Student: The target is an aldoketomutase from Actinomycetota, possibly just one domain: MARFLHTMVRITDPDQSRAFYEALGFTFAGDFDIVRDGQREATNYFFSLGEQESVLELTYNHDGRTYDLGTGYGHIAVGVDDLDGSLAKLREQGIEPEREPYAVREGGSRLTFVRDPDGYRIELIERR

The starting minibinder has 64 residues: GIEIRLRVPDPNLEFMIRHFSETLGLSKGFEKKLLKMAKKSKKSREKVKKELEKLMAKWYEENN

Co-folded model of the target and the binder:
């Protein structure tokens, strides 16, 4: 039986990315440097979400590179207890949702999409 | 060569042992050994971190 362990994405500003994911309820679990020939090449950051251990890794390369997300990436979905509260925290970081939260069907859970600092799309669904 | 410098808050070490045991494909017996060592003393916890760093470096050298 297979189990999902984690996803990893590459980032360009570790402080900004950490603030983004922490606003969504992710908690920092640790990091490590990859050092090649005495030079720090990359740093990997690990985050947990609730009781799910280390479900997200963020990799920062120290050489100033940028990334092309391509046309094939979709999104990940994150359930949050308080969508308006999460969005308020993101707005303090200058991040707006793609649209005002809505429910697909009247009475259902509200949802919207945001993009992290590097453009990775995140679906936010209110789940209590 | 590749060196790994792991920084993990002290309460997170056991979680990181389980994480890397799975992602590096370590045996359950060896994982249990590392978890047992991590509970013995602060000195043993540092030895576990150093062992993980060595194993991670091997993995990164071969796969990156």
């Amino acid at each position: 039986m297979a189990r999902f362990l984690h996803t990893m994405v590459r980032i360009t500003d570790p402080d900004q990315s950490r603030a983004f994911y922490e606003a969504l309820g992710f908690t920092f679990a640790g990091d490590f440097d990859i050092v090649r020939d005495g030079q720090r090449e990359a740093t990997n950051y690990f985050f947990s979400l609730g009781e799910q251990e280390s479900v997200l890794e963020l990799t920062y390369n120290h050489d100033g590179r940028t990334y092309d997300l391509g046309t094939g990436y979709g999104h990940i979905a994150v359930g949050v207890d308080d969508l308006d509260g999460s969005l308020a925290k993101l707005r303090e970081q200058g991040i707006e949702p793609e649209r005002e939260p809505y429910a697909v069907r009247e009475g259902g859970s509200r949802l919207t999409f945001v993009r992290d600092p590097d453009g990775y799309r995140i679906e936010l669904i209110e789940r209590r | 060569g590749i060196e790994i410098r792991l920084r993990v808050p002290d309460p997170n070490l056991e979680f990181m042992i389980r994480h890397f045991s799975e992602t590096l494909g370590l045996s359950k017996g060896f994982e249990k050994k590392l978890l047992k060592m991590a509970k013995k003393s602060k000195k043993s916890r540092e030895k576990v971190k150093k062992e993980l760093e060595k194993l991670m470096a091997k993995w990164y050298e071969e796969n990156n």

Where do they meet?

Tutor: The binder's strand pairs with the target's strand from Asp31 to Val35. Its first helix lies across the target's Ala29 and Phe46, while its third reaches Phe32 and Ile34. All structures and binding outcomes here are computed, with no experiment behind them. Each round mutates the baseline, the best design so far.

Student: On the binder's strand, Ile4 packs on the target's Phe32 and Ile34, Arg5 pairs with Asp33 and touches Val35, and Arg7 makes salt bridges to Asp31 and Asp33. Suppose glutamate, asparagine and histidine replace them, respectively. What happens?

Tutor: Predicted binding weakens sharply, with no reliable placement of the binder. A charge against hydrophobic residues or lost salt bridges could each be responsible.

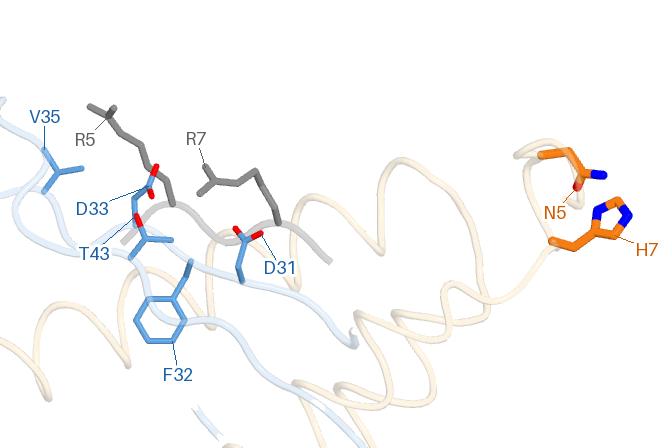
Histidine for Arg7 and asparagine for Arg5, overlaid on the earlier pose near the target's Asp31, Asp33 and Val35, with old side chains gray, new ones orange and target residues blue. The close-ups each come from a single predicted structure, whose polar contacts are dashed; only those that persist from model to model count as bonds in the text.

Student: What is your estimate for histidine alone in place of Ile4?

Tutor: Much weaker, by this estimate, and again without a trustworthy pose. A polar ring probably suits the target's Phe32 and Ile34 poorly.

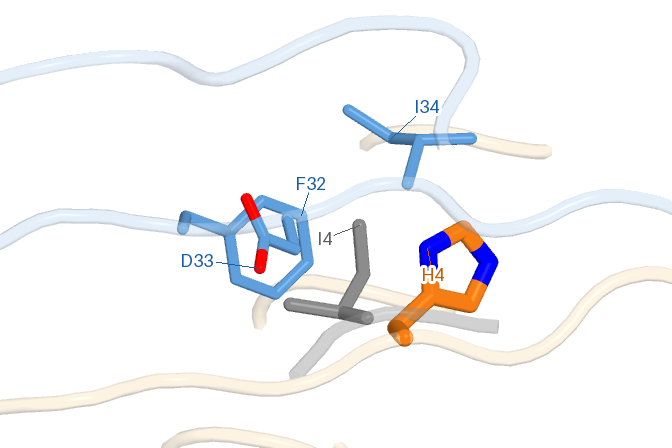
Histidine for Ile4, near the target's Phe32 and Ile34.

Student: Met16, in the binder's first helix, rests on the target's Phe46. Is tryptophan's smaller aromatic cousin, tyrosine, worse there?

Tutor: Yes, far worse in the prediction, which settles on no clear pose. The rigid ring may not fit where flexible methionine does.

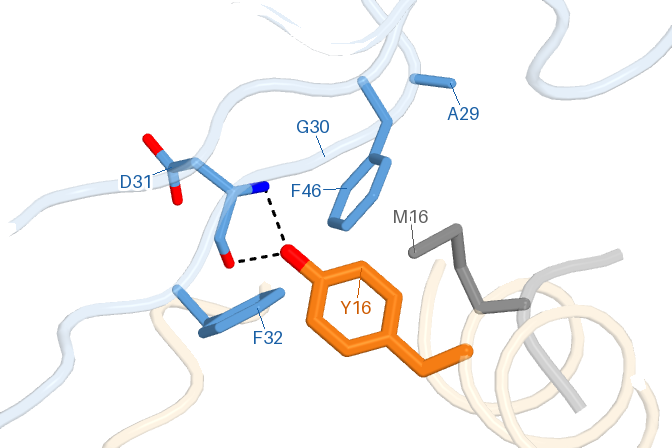
Tyrosine for Met16, near the target's Ala29 and Phe46.

Student: Nearby, the binder's His19 touches the target's Phe46 and hydrogen-bonds to Ser54 and Glu57. If I introduce valine, does binding go down?

Tutor: No, predicted binding goes up, so Val19 stays. It keeps the Phe46 contact, and the binder's Phe15 gains the target's Gln52. Compact hydrophobic packing seems worth more here than those hydrogen bonds.

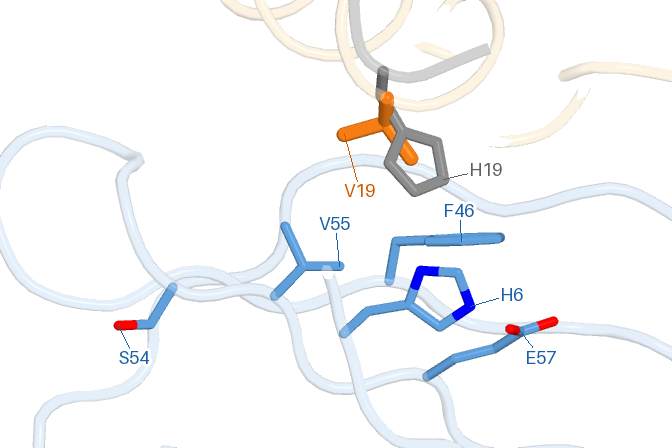
Valine for His19, near the target's Phe46, Ser54 and Glu57.

Student: The binder's Phe15 packs on the target's Ala29, Ser48, Gln52 and Val55, while Glu22 touches Leu5 and forms a salt bridge with Arg3. Suppose they become tryptophan and glutamine, with asparagine in place of Arg5?

Tutor: Binding would probably weaken. Trp15 and Gln22 hydrogen-bond to the target's Ser48 and Glu53, but the salt bridge goes, Trp15 loses Gln52 and Val55, and Asn5 loses Val35. Lost packing may outweigh the new bonds.

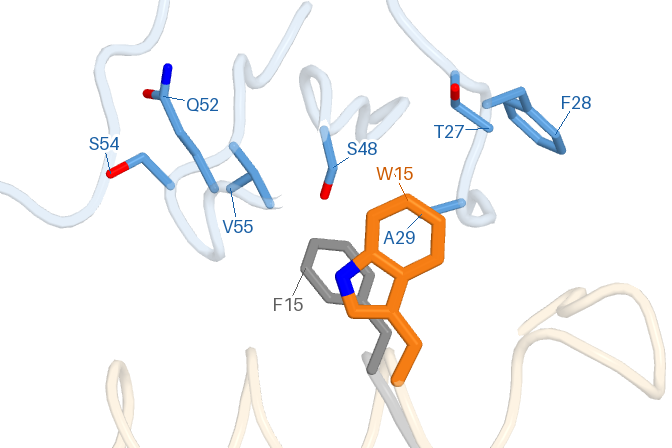
Tryptophan for Phe15, near the target's Ala29, Ser48 and Val55.

Student: How would you rate alanine in place of Glu22, plus isoleucine in place of Met56, which meets the target's Phe32 from the third helix?

Tutor: Stronger, by this estimate, and both are kept. Ala22 still touches Leu5, Ile56 touches Phe32, and Val19 shifts from the target's Phe46 to Val55. The salt bridge appears dispensable, though neither mutation can take sole credit.

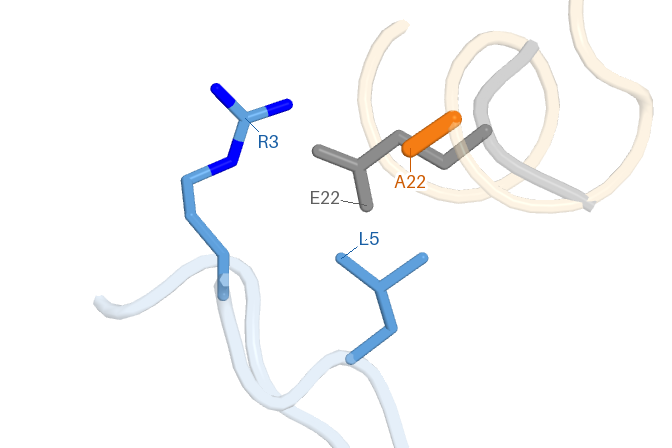
Alanine for Glu22, near the target's Arg3 and Leu5.

Student: The binder's Ile2 lies against the target's Ile34 and Arg36. Is methionine worse?

Tutor: Yes, it is predicted to be worse, despite keeping both contacts. The binder's Arg7 now approaches the target's like-charged Arg40, which might contribute.

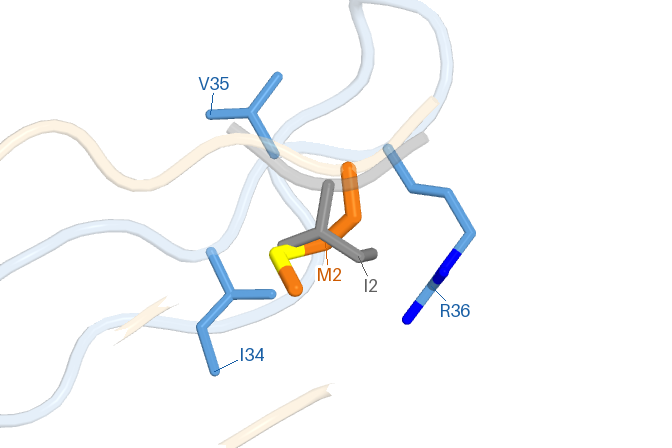
Methionine for Ile2, near the target's Ile34 and Arg36.

Student: In the first helix, Asn12 hydrogen-bonds to the target's backbone at Phe28 and Ala29, and Phe20 packs on Phe32 and Phe46. With tyrosine in place of Asn12 and leucine in place of Phe20, does binding drop?

Tutor: Yes, steeply, in the model. Tyr12 rests on Thr27 and Ala29 without those bonds, Leu20 only grazes its partners, and the target's Val55 loses contact with Phe15 and Val19. The helix probably sits less snugly.

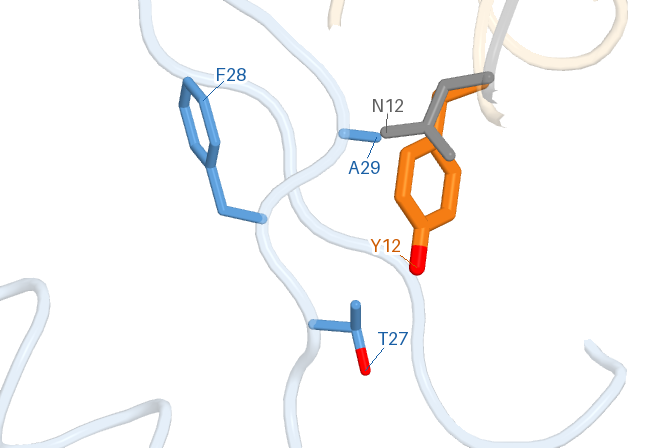
Tyrosine for Asn12, near the target's Thr27, Phe28 and Ala29.

Student: Suppose arginine goes in place of Asn12 instead?

Tutor: Binding would likely improve, and Arg12 joins the baseline. It retains the bond to the target's Phe28 backbone and adds bonds to Thr27 and Ser48, plausibly thanks to its reach and multiple donors.

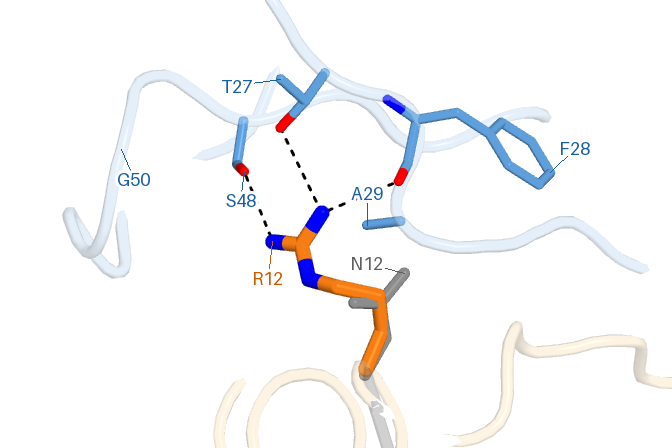
Arginine for Asn12, near the target's Thr27, Phe28 and Ser48.

Student: The binder's Glu3 pairs with the target's Val35 backbone, Met16 touches Ala29 and Phe46, and Tyr60 touches Ile34. Your estimate for glutamine, lysine and arginine there, respectively?

Tutor: Far weaker, by this estimate, with no dependable pose. Two charges replacing hydrophobic contacts are the likely trouble.

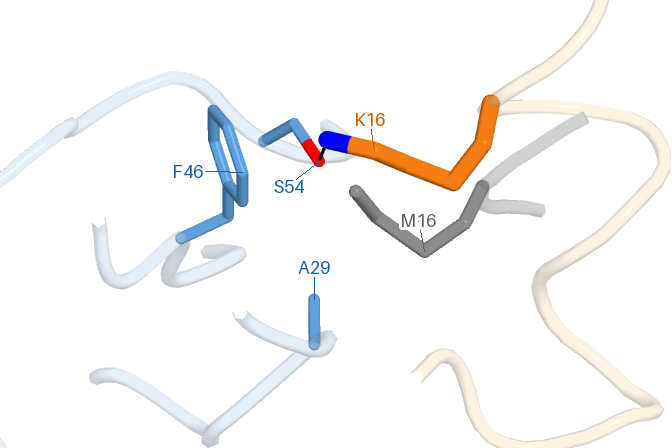
Lysine for Met16, near the target's Ala29 and Phe46.

Student: Take leucine in place of Phe20 again, glutamine in place of Thr23, which touches the target's His6, and glutamate in place of the binder's Lys32, which has no lasting contact. Is that worse?

Tutor: No, it is predicted to be better, and all three carry forward. Gln23 keeps His6 and hydrogen-bonds to the target's Glu57, Leu20 and Val19 pack on Phe46, and Glu32 stays clear. The new bond may help. Leu20 is evidently tolerable, casting suspicion on Tyr12 earlier.

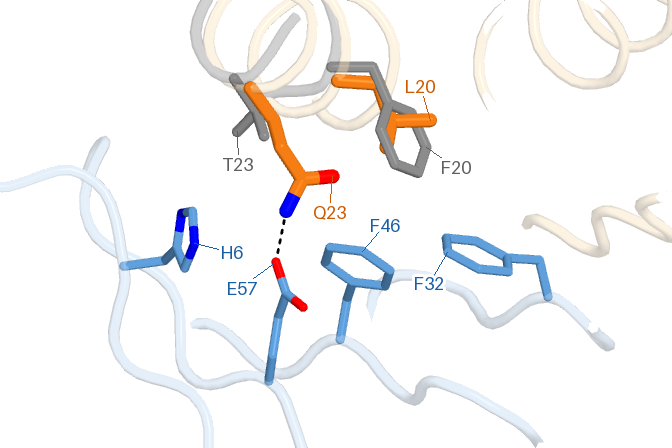
Glutamine for Thr23 and leucine for Phe20, near the target's His6, Phe46 and Glu57.

Student: The binder's Arg18 forms a salt bridge with the target's Glu51. If I introduce asparagine, does binding go down?

Tutor: Yes, predicted binding drops. Asn18 makes no stable contact, presumably being too short and uncharged for this acidic loop.

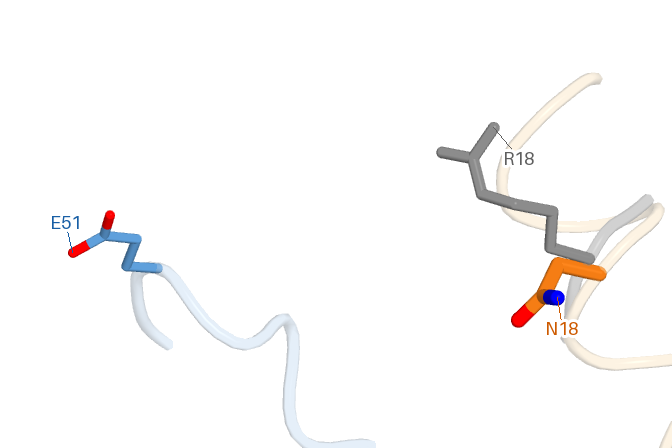
Asparagine for Arg18, near the target's Glu51.

Student: Ala22 now just brushes the target's Leu5, and Tyr60 rests on Ile34. Suppose we put methionine in place of Ala22 and phenylalanine in place of Tyr60?

Tutor: Probably little change, so the baseline stands. Met22 packs on the target's Leu5 and Glu53, and Phe60 adds Phe32, without evident benefit.

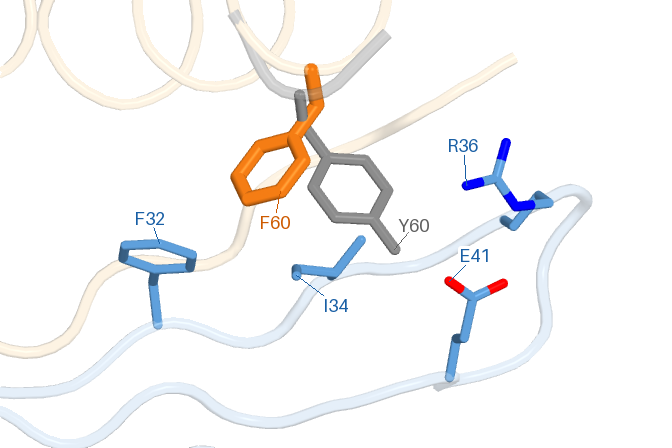
Phenylalanine for Tyr60, near the target's Phe32 and Ile34.

Student: Ser44 and Trp59, in the binder's third helix, have no consistent target contact. What do you expect from glycine and phenylalanine, respectively?

Tutor: Binding is preserved, by this estimate, and neither is adopted. Both replacements also stay off the target, which probably explains it.

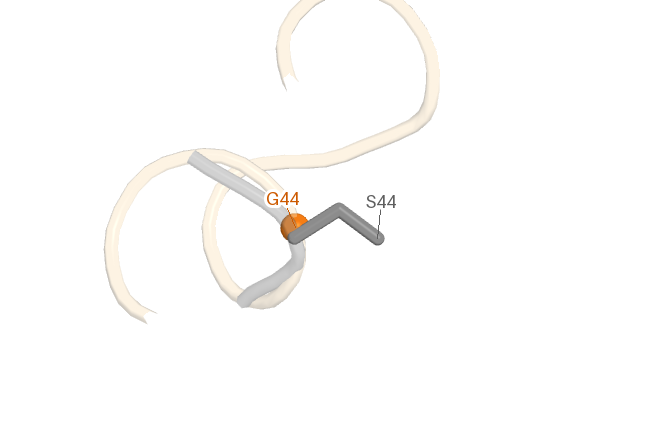
Glycine for Ser44, with no target residue close enough to draw.

Student: Is alanine worse in place of Gln23, the partner of the target's His6 and Glu57?

Tutor: Yes, it is predicted to be much worse. Ala23 hardly reaches His6, the Glu57 bond disappears, and Leu20 leaves the target's Phe46. Glutamine seems to anchor this end of the helix.

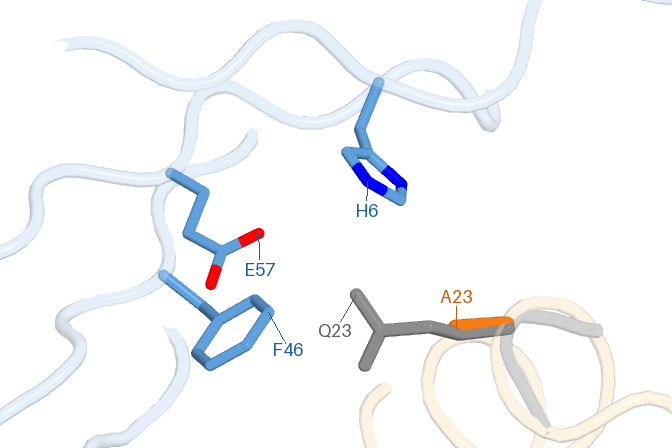
Alanine for Gln23, near the target's His6 and Glu57.

Student: With just leucine in place of Ala22, beside the target's Leu5, does binding go down?

Tutor: No, it holds steady in the model, and alanine remains. Like methionine, leucine reaches the target's Leu5 and Glu53, so extra packing here seems to matter little.

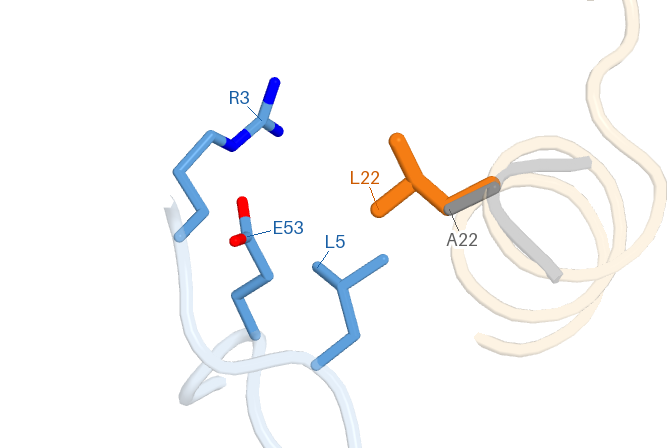
Leucine for Ala22, near the target's Leu5 and Glu53.

Student: Suppose we put methionine in place of Arg12, which bonds to the target's Thr27, Phe28 and Ser48, methionine in place of Ile56 against Phe32, and arginine in place of the binder's noncontacting Lys36?

Tutor: Binding would probably weaken greatly. Met12 retains only packing on Ala29, and other first-helix contacts vanish. Met56 still touches Phe32 and Arg36 stays clear, so the lost hydrogen bonds are the leading suspect.

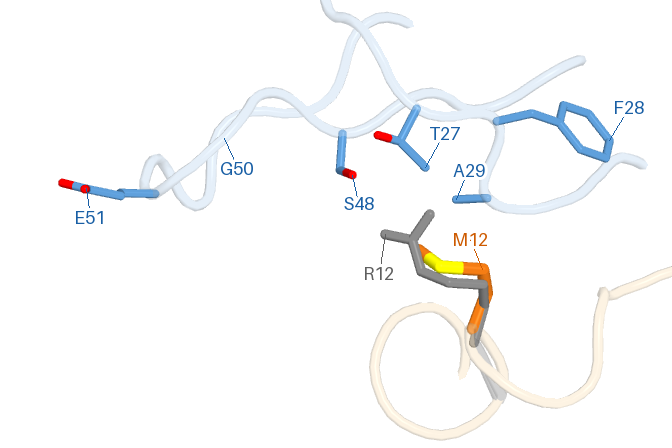
Methionine for Arg12, near the target's Thr27, Phe28 and Ser48.

Student: Ile4 covers the target's Phe32 and Ile34, and Met16 covers Ala29 and Phe46. Your estimate for valine in place of Ile4 and leucine in place of Met16?

Tutor: Much weaker, by this estimate. Val4 loses Ile34, Leu16 loses Ala29, and Gln23 loses its bond to the target's Glu57. Reach apparently matters as well as hydrophobicity, though either mutation could be at fault.

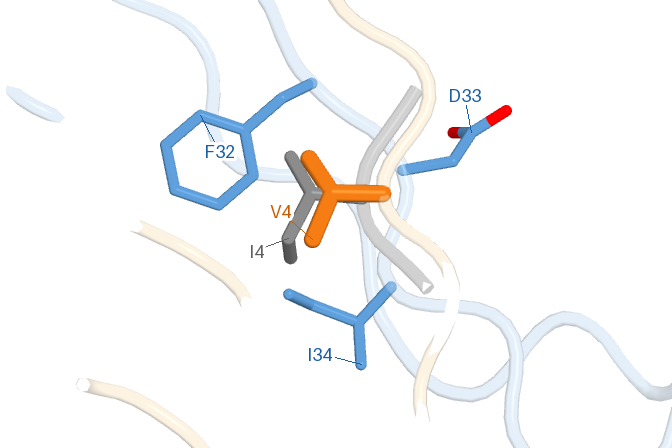
Valine for Ile4, near the target's Phe32 and Ile34.

Student: Is leucine worse in place of the binder's Glu3, whose backbone pairs with the target's Val35?

Tutor: Yes, the prediction is worse, although the pairing survives. The binder's Arg5 gains a salt bridge to the target's Asp33 but nears its Arg40, so the contacts give no clear explanation.

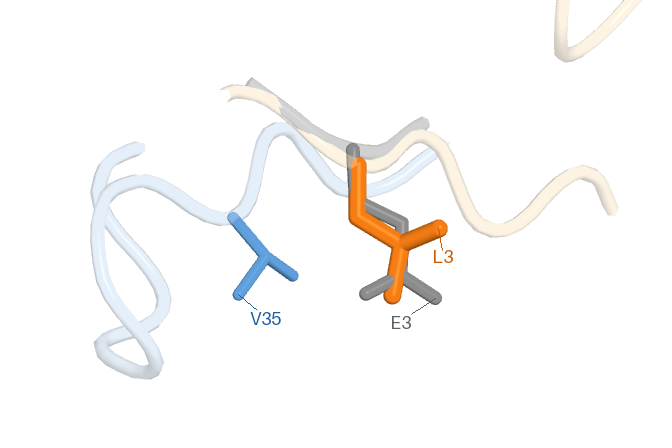
Leucine for Glu3, near the target's Val35.

Student: Which design is best overall?

Tutor: The one carrying Arg12, Val19, Leu20, Ala22, Gln23, Glu32 and Ile56. Its modelled interface is confident, and its predicted binding far exceeds the start's: GIEIRLRVPDPRLEFMIRVLSAQLGLSKGFEEKLLKMAKKSKKSREKVKKELEKLIAKWYEENN

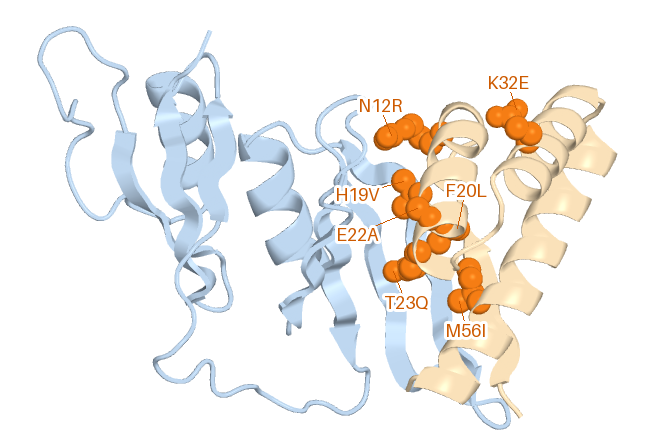
The final complex, with the target pale blue, the binder pale orange and side chains that differ from the start as orange spheres.

Student: What does this target want from a binder?

Tutor: The predictions favor a paired strand with isoleucine at binder position 4 covering the target's Phe32 and Ile34. Isoleucine at 2 and glutamate at 3 beat the alternatives tried, and Arg7 complements the target's Asp31 and Asp33, though it is never tested alone.

Along the helix, they favor a hydrophobic center of Phe15, Met16, Val19 and Leu20 over the target's Ala29, Phe46 and Val55. Long polar side chains flank it: Arg12 for the target's Thr27, Phe28 and Ser48, Arg18 for Glu51, and Gln23 for His6 and Glu57. Position 22 accepts alanine, leucine or methionine.

They argue against polar or shorter residues at 4, rings or charges at 16, and giving up the hydrogen bonds and salt bridge at 12, 18 and 23.